# Substitutions in a helical minibinder against a DUF1822 family protein

A tryptophan sits on a loop at the edge of the target site, beside strands that mix aromatic, small polar and acidic side chains. The target is a DUF1822 family protein from Cyanophyceae, possibly a single domain of it, and the binder is a 91-residue minibinder. Nothing here has been tested at the bench: all structures and effects on binding are computed.

Target sequence: MVETRTWRRGSGLIDWTYNLADRHHQIKQLLADGYQRRIWIADKIERLLDALGNFALVQDVTVDTWSGGEDSLAIASWQGAASRLRLVDFLQKTDEVVNIDFTLTLQCATPKTNGKLKELQIESGGSIFFFIELEDEGKLDLNTDTPIWLTFSLDVDIHAPISWGPVRDNTQNARLNGSRLSAFLHRLEQDIPAEFIGVDAPDYQGMVDRYGFFTPSIVGLDAIA

Starting binder: MNEKKEEKKLKKLDDPYQIFLQELKNVIKKSDKDDTKAVKFFLMLLYVRLYRFIQKIKAFSDDEDFKEFLKKRYFKQTRELRKVFRDFKNK

Predicted complex (target, then binder):
Amino acid sequence: MVETRTWRRGSGLIDWTYNLADRHHQIKQLLADGYQRRIWIADKIERLLDALGNFALVQDVTVDTWSGGEDSLAIASWQGAASRLRLVDFLQKTDEVVNIDFTLTLQCATPKTNGKLKELQIESGGSIFFFIELEDEGKLDLNTDTPIWLTFSLDVDIHAPISWGPVRDNTQNARLNGSRLSAFLHRLEQDIPAEFIGVDAPDYQGMVDRYGFFTPSIVGLDAIA
Amino acid sequence: MNEKKEEKKLKKLDDPYQIFLQELKNVIKKSDKDDTKAVKFFLMLLYVRLYRFIQKIKAFSDDEDFKEFLKKRYFKQTRELRKVFRDFKNK
Repeated sequence: MVETRTWRRGSGLIDWTYNLADRHHQIKQLLADGYQRRIWIADKIERLLDALGNFALVQDVTVDTWSGGEDSLAIASWQGAASRLRLVDFLQKTDEVVNIDFTLTLQCATPKTNGKLKELQIESGGSIFFFIELEDEGKLDLNTDTPIWLTFSLDVDIHAPISWGPVRDNTQNARLNGSRLSAFLHRLEQDIPAEFIGVDAPDYQGMVDRYGFFTPSIVGLDAIA
Repeated sequence: MNEKKEEKKLKKLDDPYQIFLQELKNVIKKSDKDDTKAVKFFLMLLYVRLYRFIQKIKAFSDDEDFKEFLKKRYFKQTRELRKVFRDFKNK
């Protein structure tokens, strides 16, 4: 018995982008010092990891540096606390980090054939791209409003009430998974904190905002919440 | 000073990436103040999409010299893109 999937994979189907650094003038002064900047970035990454909650697990991470031939970090199979410690230690010791790219395994639910819920983990279902604006000689660019920012991407549309290509009604999965996504998007703004810049979702226009997808005809709580 | 600007423009037009950057600068210059926020957002998305594209190409290659070339080219291209955006914002 094979259940028909009503959602699809893609690449960057929905992107939410946030500013991390330019909320207050004092943060820019702190970020001008390399040691303080490293500690600040590592703290923001730890807050990001905590914000994932039950929404997603880190699958892997790549950290790139400015020099290109210098130390980089790749953790190809995330191992919980040990990988977190390894990542944080690297970030606290490395000045020339340009980006940090997390691949996520999404934690979702889907209906079983018998009408009960089934836990579903979607490997490579999303990503978080953390960007650090460096200029000449690997120094942070303090002349921009957004020297440090991130983009969270969904690479699946399981949360959308309509899936495209072919068009399919995905309302049941959207209702089951919507609250976890919404809670995560709230935690990004509240716990890091991060300032929402915008959402790009060309195939889902009018269906998505800063806190997730609109699910038509729902009165009451999502089943997963 | 004028000849150096013209020489840089000509050299940029000989490189497909520099042609792309010049076209992007033209679009940004046509944008009004209210469009600057949207342009910033699209530039951030371009960084992510370019990075992801390069990572996928690297994943299909066994050539370590080619992977290192792509990493260096990505950083050069994203740095130039950031300078375009920064110059636009600082007007």

Each round modifies the incumbent, the best design so far, and is compared with it. The first incumbent is the starting binder, which has no reliable modelled placement on the target.

## Round 1: Tyr51Phe + Arg52Gly

Tyr51Phe + Arg52Gly is expected to reduce affinity. These neighbours on binder helix 3 lose a hydroxyl and a positive side chain, respectively, and glycine tends to weaken a helix. Neither design docks convincingly, so contacts cannot explain the result. The starting binder stays.

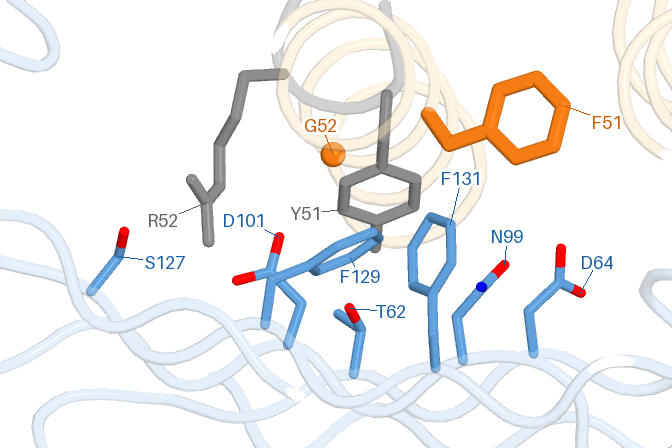
Tyr51Phe + Arg52Gly near target Asp101, Ser127 and Phe129, with old side chains in gray, new ones in orange and target residues in blue. These views use one predicted model apiece and draw its polar contacts as dashes; some don't hold up in repeat predictions, and the text doesn't count them.

## Round 2: Arg52Leu + Phe75Tyr

With Arg52Leu + Phe75Tyr, the modelled interface deteriorates. Helix 3 trades a charge for a hydrophobic group, while a ring on helix 4 gains a hydroxyl. The placement remains uncertain, and the two effects cannot be separated. Both substitutions are dropped.

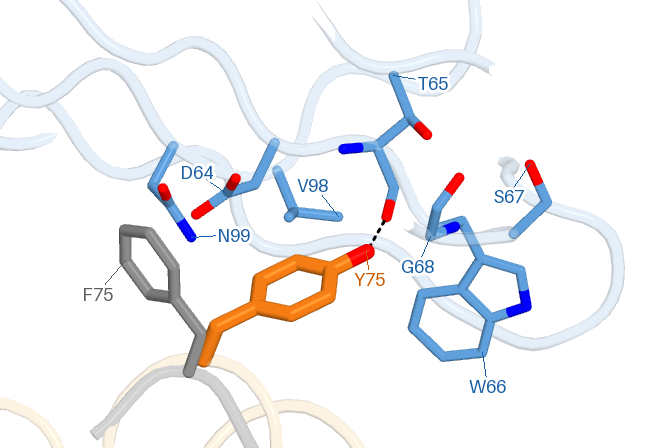
Phe75Tyr near target Thr65, Trp66 and Val98, with the old binder laid onto the new pose.

## Round 3: Met44Phe

Met44Phe is also expected to reduce affinity. A rigid ring replaces a flexible side chain on helix 3 and may be harder to accommodate, though there are no trustworthy contacts to confirm this. Met44 is retained.

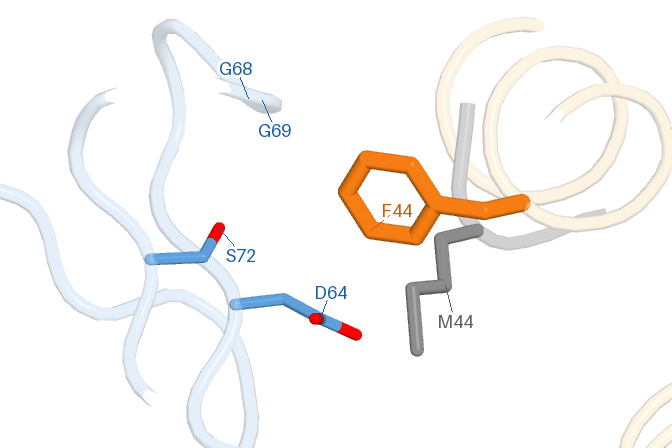
Met44Phe with target Asp64, Gly68, Gly69 and Ser72, the old binder laid onto the new pose.

## Round 4: Leu45Val + Arg79Leu

The modelled interface improves with Leu45Val + Arg79Leu. The binder now takes up a well-defined position, with Val45 on helix 3 against target Asp200 and Leu79 on helix 4 against the loop tryptophan, target Trp66. Leucine offers that ring a nonpolar partner, and the shorter valine may let helix 3 sit closer to the strands. Neither can be credited alone, and both enter the new incumbent.

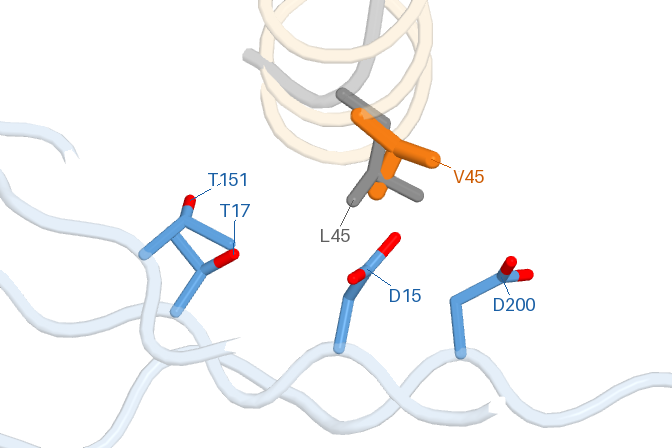
Leu45Val near target Asp15, Thr17, Thr151 and Asp200.

## Round 5: Arg49Tyr

Arg49Tyr is expected to reduce affinity. In the incumbent, this helix 3 arginine forms salt bridges with target Asp15 and Asp200. Neutral tyrosine cannot balance those charges, which probably explains why the variant no longer docks reliably. Arg49 stays.

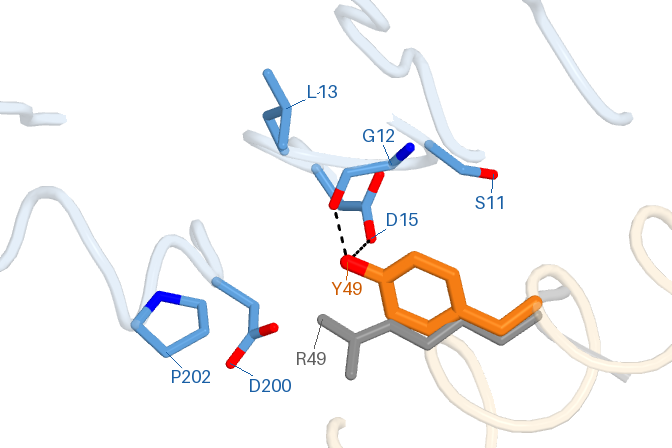
Arg49Tyr beside target Asp15, Asp200 and Pro202.

## Round 6: Phe41Lys + Glu68Asp

Phe41Lys + Glu68Asp is expected to enhance affinity. Phe41 on helix 3 lies across target Thr17 and the strand from Ile197 to Asp200, whereas lysine keeps only the contact with Ile197. On helix 4, Glu68 has no persistent partner, and the shorter Asp68 just grazes target Gly68 and Gly69.

The binder also shifts. Its Tyr47 moves from target Phe129 to Trp149, its Val48 meets target Phe131, and its Tyr51 meets target Asn99. Binder Arg49 loses the salt bridge to target Asp15, and Arg52 loses a hydrogen bond to target Ser127. These mixed changes do not clearly account for the gain or show which substitution supplies it. Both are carried forward.

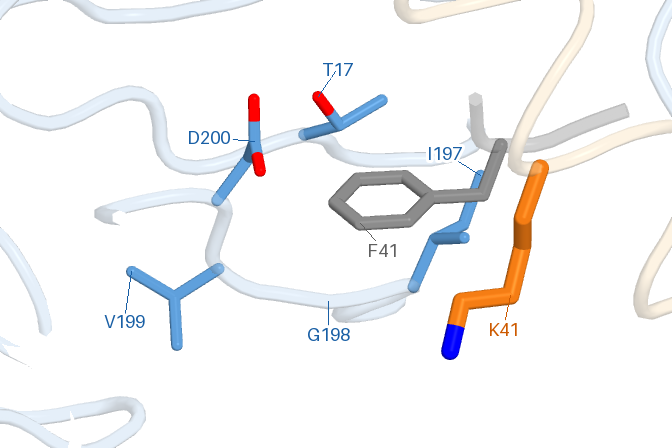
Phe41Lys beside target Thr17 and the stretch from Ile197 to Asp200.

## Round 7: Arg82Glu

Under Arg82Glu, the modelled interface deteriorates sharply. Arg82 on helix 4 rests against target Glu133 and hydrogen-bonds to the backbone of target Leu134. Glutamate cannot donate that bond and brings negative charge to an acidic loop, a plausible reason the docking becomes uncertain. The incumbent stands.

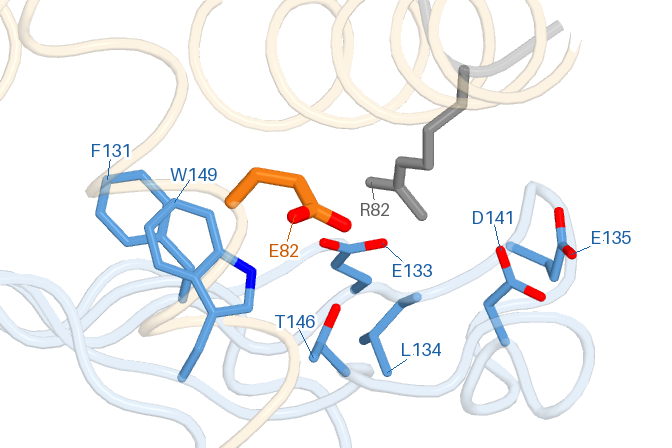
Arg82Glu near target Glu133, Leu134 and Asp141, with the variant laid onto the earlier design's pose.

## Round 8: Arg82Tyr

Arg82Tyr is expected to reduce affinity greatly. Tyrosine adds no negative charge, yet the binder again lacks a dependable placement. Repulsion is therefore unlikely to be the whole explanation at this position, and losing arginine's charge and reach toward target Glu133 and Leu134 may be enough. Arg82 remains.

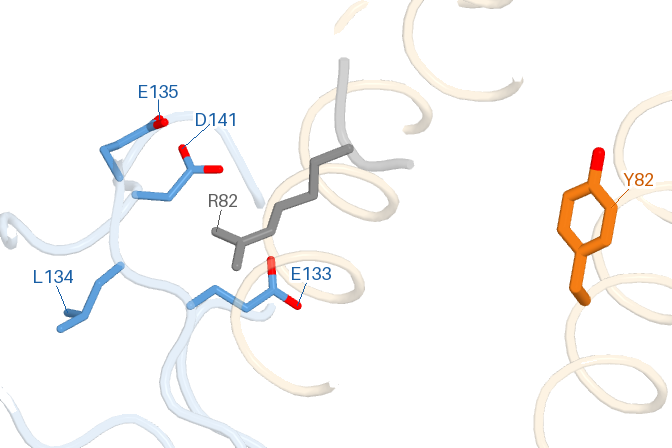
Arg82Tyr near target Glu133, Leu134 and Glu135, with the variant superposed on the earlier pose.

## Round 9: Tyr74Ile + Lys89Ser

A large deterioration of the modelled interface follows Tyr74Ile + Lys89Ser. Both sit on helix 4, where Tyr74 only brushes target Asn99 and Phe131, and Lys89 hydrogen-bonds to the backbone of target Asn143. Isoleucine removes a ring and serine is probably too short for that bond. Either could unsettle the docking, and neither is kept.

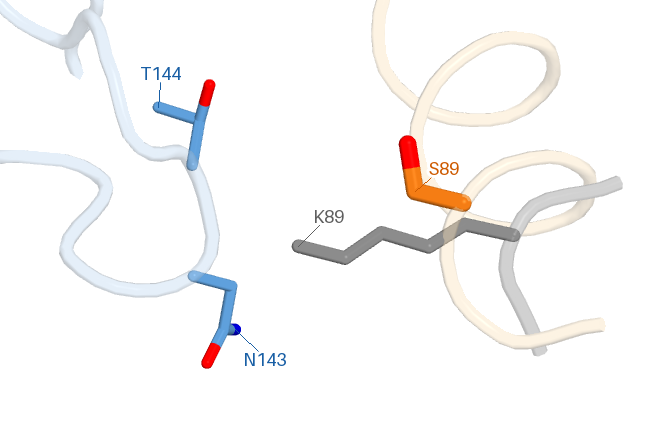
Lys89Ser near target Asn143 and Thr144, with the variant overlaid on the earlier pose.

## Round 10: Gln55Leu + Lys72Arg

Gln55Leu + Lys72Arg is expected to reduce affinity substantially, and the variant cannot be placed with confidence. Gln55 on helix 3 makes glancing contact with target Asp64 and Asp101, while Lys72 on helix 4 has no lasting partner. Leucine may be a poor neighbour for those carboxylates, but such light contacts hardly explain so large a loss. The pair is discarded.

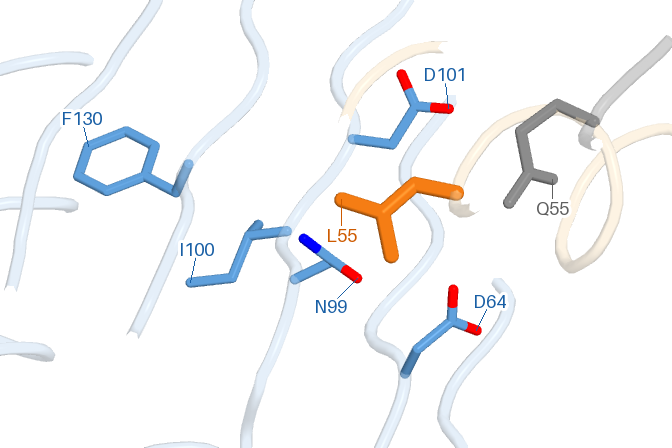
Gln55Leu near target Asp64, Asn99 and Asp101, with the variant laid onto the earlier pose.

## Round 11: Lys89Gly

The modelled interface deteriorates markedly with Lys89Gly. Glycine has no side chain to reach the backbone of target Asn143, and the placement becomes unreliable. This single change suggests that the long, positive lysine matters even near the binder's end, although glycine may also fray the helix. Lys89 is kept.

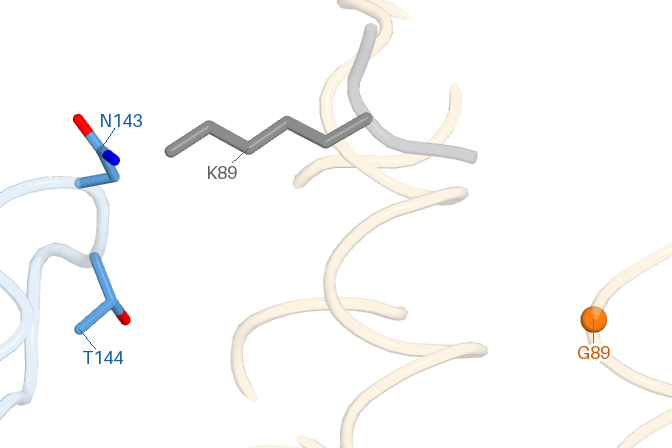
Lys89Gly near target Asn143 and Thr144, with the variant superposed on the earlier pose.

## Round 12: Arg82Trp

Arg82Trp is expected to reduce affinity by a wide margin. Despite its size and its ring NH, tryptophan does not sustain a defined docking in place of arginine's contacts with target Glu133 and Leu134. Acidic and aromatic replacements alike fare badly, pointing to a need for a flexible, positive hydrogen-bond donor. The incumbent is unchanged.

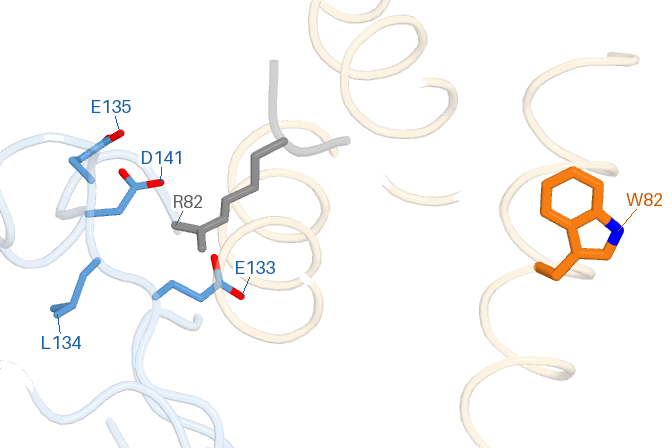
Arg82Trp near target Glu133, Leu134 and Asp141, with the variant overlaid on the earlier pose.

## Round 13: Arg52Glu

Arg52Glu makes the modelled interface deteriorate severely. In the incumbent, Arg52 on helix 3 forms a salt bridge with target Asp15 and a hydrogen bond with target Ser153. Glutamate would face the aspartate with a like charge, and no credible placement emerges. Loss of the positive charge is a likely cause, consistent with the less informative paired substitutions of rounds 1 and 2. Arg52 stays.

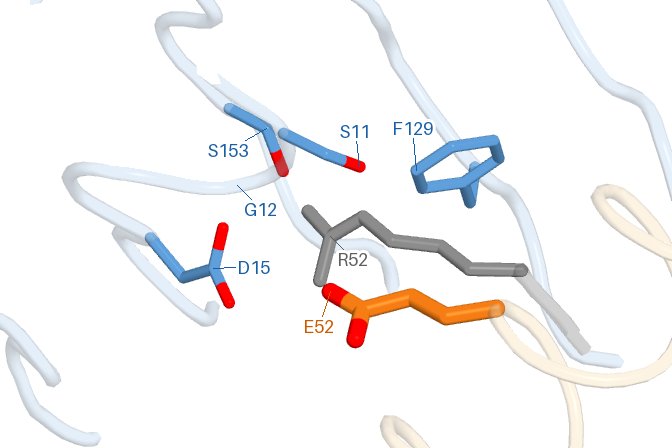
Arg52Glu near target Asp15, Phe129 and Ser153, with the variant laid onto the earlier pose.

## Round 14: Tyr74Thr

A large reduction in affinity is expected from Tyr74Thr. The tyrosine's faint contacts with target Asn99 and Phe131 do not explain why the docking is lost. Threonine, like the isoleucine of round 9, is smaller and branched near the backbone, so it may cover less surface or support helix 4 less well. Tyr74 is retained.

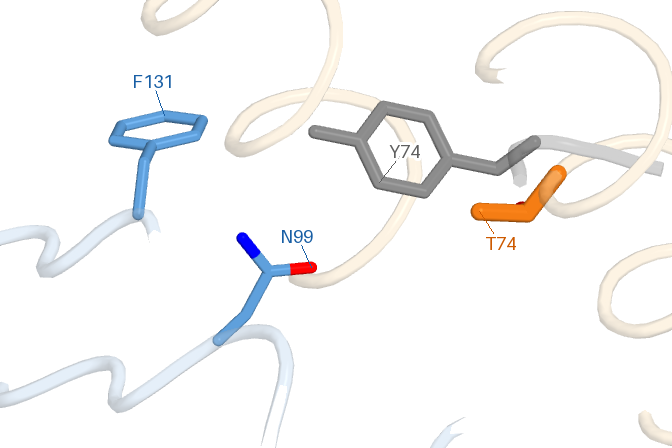
Tyr74Thr near target Asn99 and Phe131, with the variant superposed on the earlier pose.

## Round 15: Phe75Met

With Phe75Met, the modelled interface deteriorates strongly. Phe75 on helix 4 nestles against target Thr65, Trp66 and Val98. Methionine is also hydrophobic but leaves the placement in doubt, suggesting that this patch favors a flat, rigid, nonpolar ring. Phe75 remains.

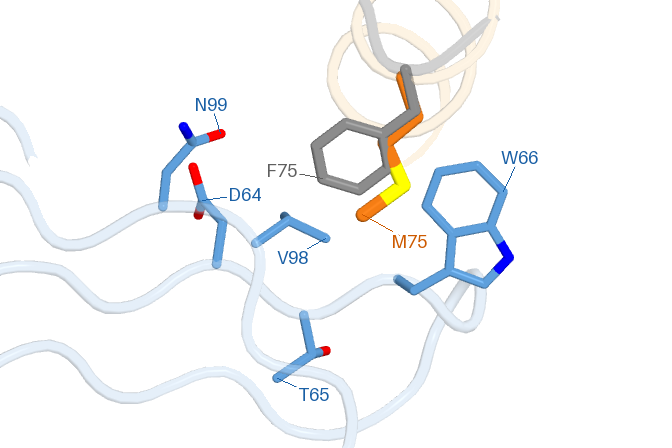
Phe75Met near target Thr65, Trp66 and Val98, with the variant overlaid on the earlier pose.

## Round 16: Lys71Arg + Tyr74Glu

Lys71Arg + Tyr74Glu is expected to reduce affinity considerably. Lys71 on helix 4 lies against target Asp64 and hydrogen-bonds to target Ser72 and the backbone of target Thr65. Arginine keeps the charge but changes the geometry, while glutamate replaces the Tyr74 ring with an acid. The variant has no settled placement. Since replacing Tyr74 alone is already costly, the loss cannot be pinned on Arg71, and both are dropped.

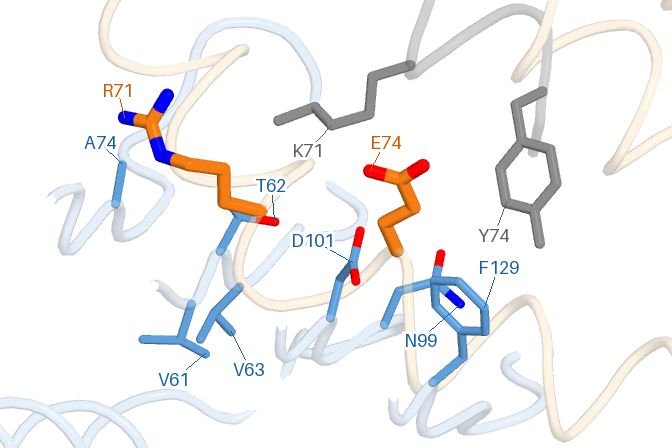
Lys71Arg + Tyr74Glu near target Thr62, Asn99, Asp101 and Phe129, with the variant laid onto the earlier pose.

## Round 17: Lys41Phe

Lys41Phe is expected to enhance affinity greatly. Where lysine touches only target Ile197, the restored ring also covers target Thr17, Gly198, Val199 and Asp200. Glycine's lack of a side chain probably lets the ring lie close to the strand.

Elsewhere, binder Tyr74 and Thr78 settle against target Phe131. Binder Val48 and Tyr51 leave that ring, Tyr51 also leaves target Asn99, and binder Lys37 comes near the like charge of target Arg23. This variant becomes the incumbent. It differs from the round 4 design only by Glu68Asp, so the gain in round 6 probably comes from Asp68 despite Lys41, although Asp68's contacts do not show why.

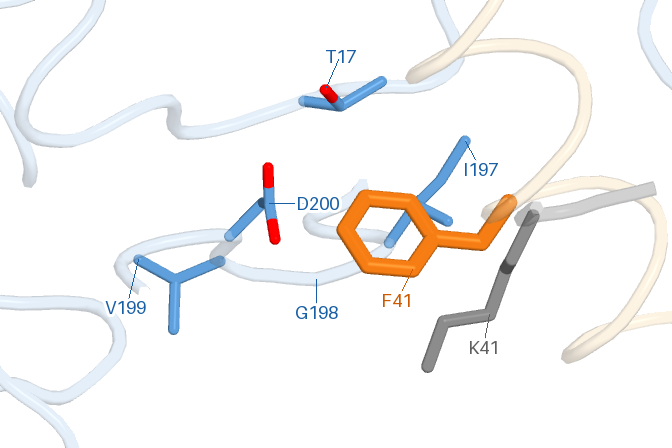
Lys41Phe beside target Thr17, Ile197, Gly198, Val199 and Asp200.

## The resulting design

The best design overall is that of round 17, carrying Leu45Val + Glu68Asp + Arg79Leu. Its interface is confidently modelled, and its predicted affinity is far higher than that of the starting binder.

Final binder: MNEKKEEKKLKKLDDPYQIFLQELKNVIKKSDKDDTKAVKFFLMVLYVRLYRFIQKIKAFSDDEDFKDFLKKRYFKQTLELRKVFRDFKNK

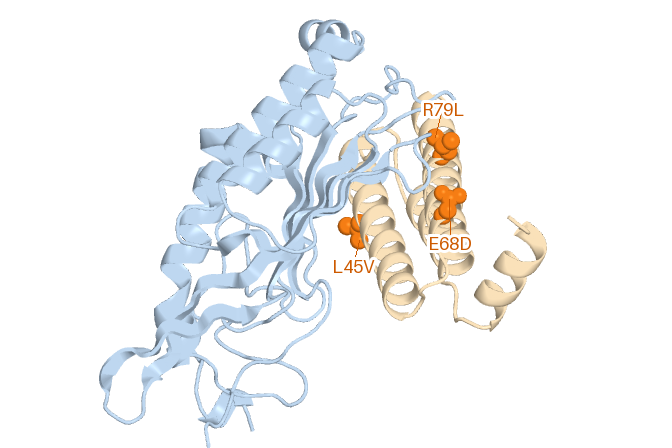
The whole final complex, with the target in pale blue, the binder in pale orange and side chains that differ from the start as orange spheres.

## What this target wants from a binder

The predictions favor a nonpolar centre on binder helices 3 and 4. Position 41 prefers phenylalanine over lysine against the target's Ile197 to Asp200 strand. Position 75 prefers phenylalanine over methionine beside target Trp66 and Val98, and position 74 prefers tyrosine, next to target Phe131. Val45 and Leu79 are favored as a pair, and aspartate at binder position 68 is favored indirectly. Binder Met44, Tyr47 and Val48 gather around target Trp149, and Tyr51 hydrogen-bonds to target Asp101, though these roles rest mainly on modelled contacts.

Around that centre, the predictions favor long, positive side chains facing the target's acids. In the final complex, binder Arg49 pairs with target Asp200, Arg52 with target Asp15, Arg82 with target Glu133 and Asp141, and Lys89 with target Asp145. Binder Lys40 and Arg86, never varied, add salt bridges to target Glu133 and Asp141, respectively.

The changes to avoid, according to the predictions, are removing the positive side chains at binder positions 49, 52, 82 and 89 and replacing the rings at 41, 74 and 75. The steep losses of rounds 7 to 16 all arise with Lys41 present, so their size may differ once Phe41 is in place.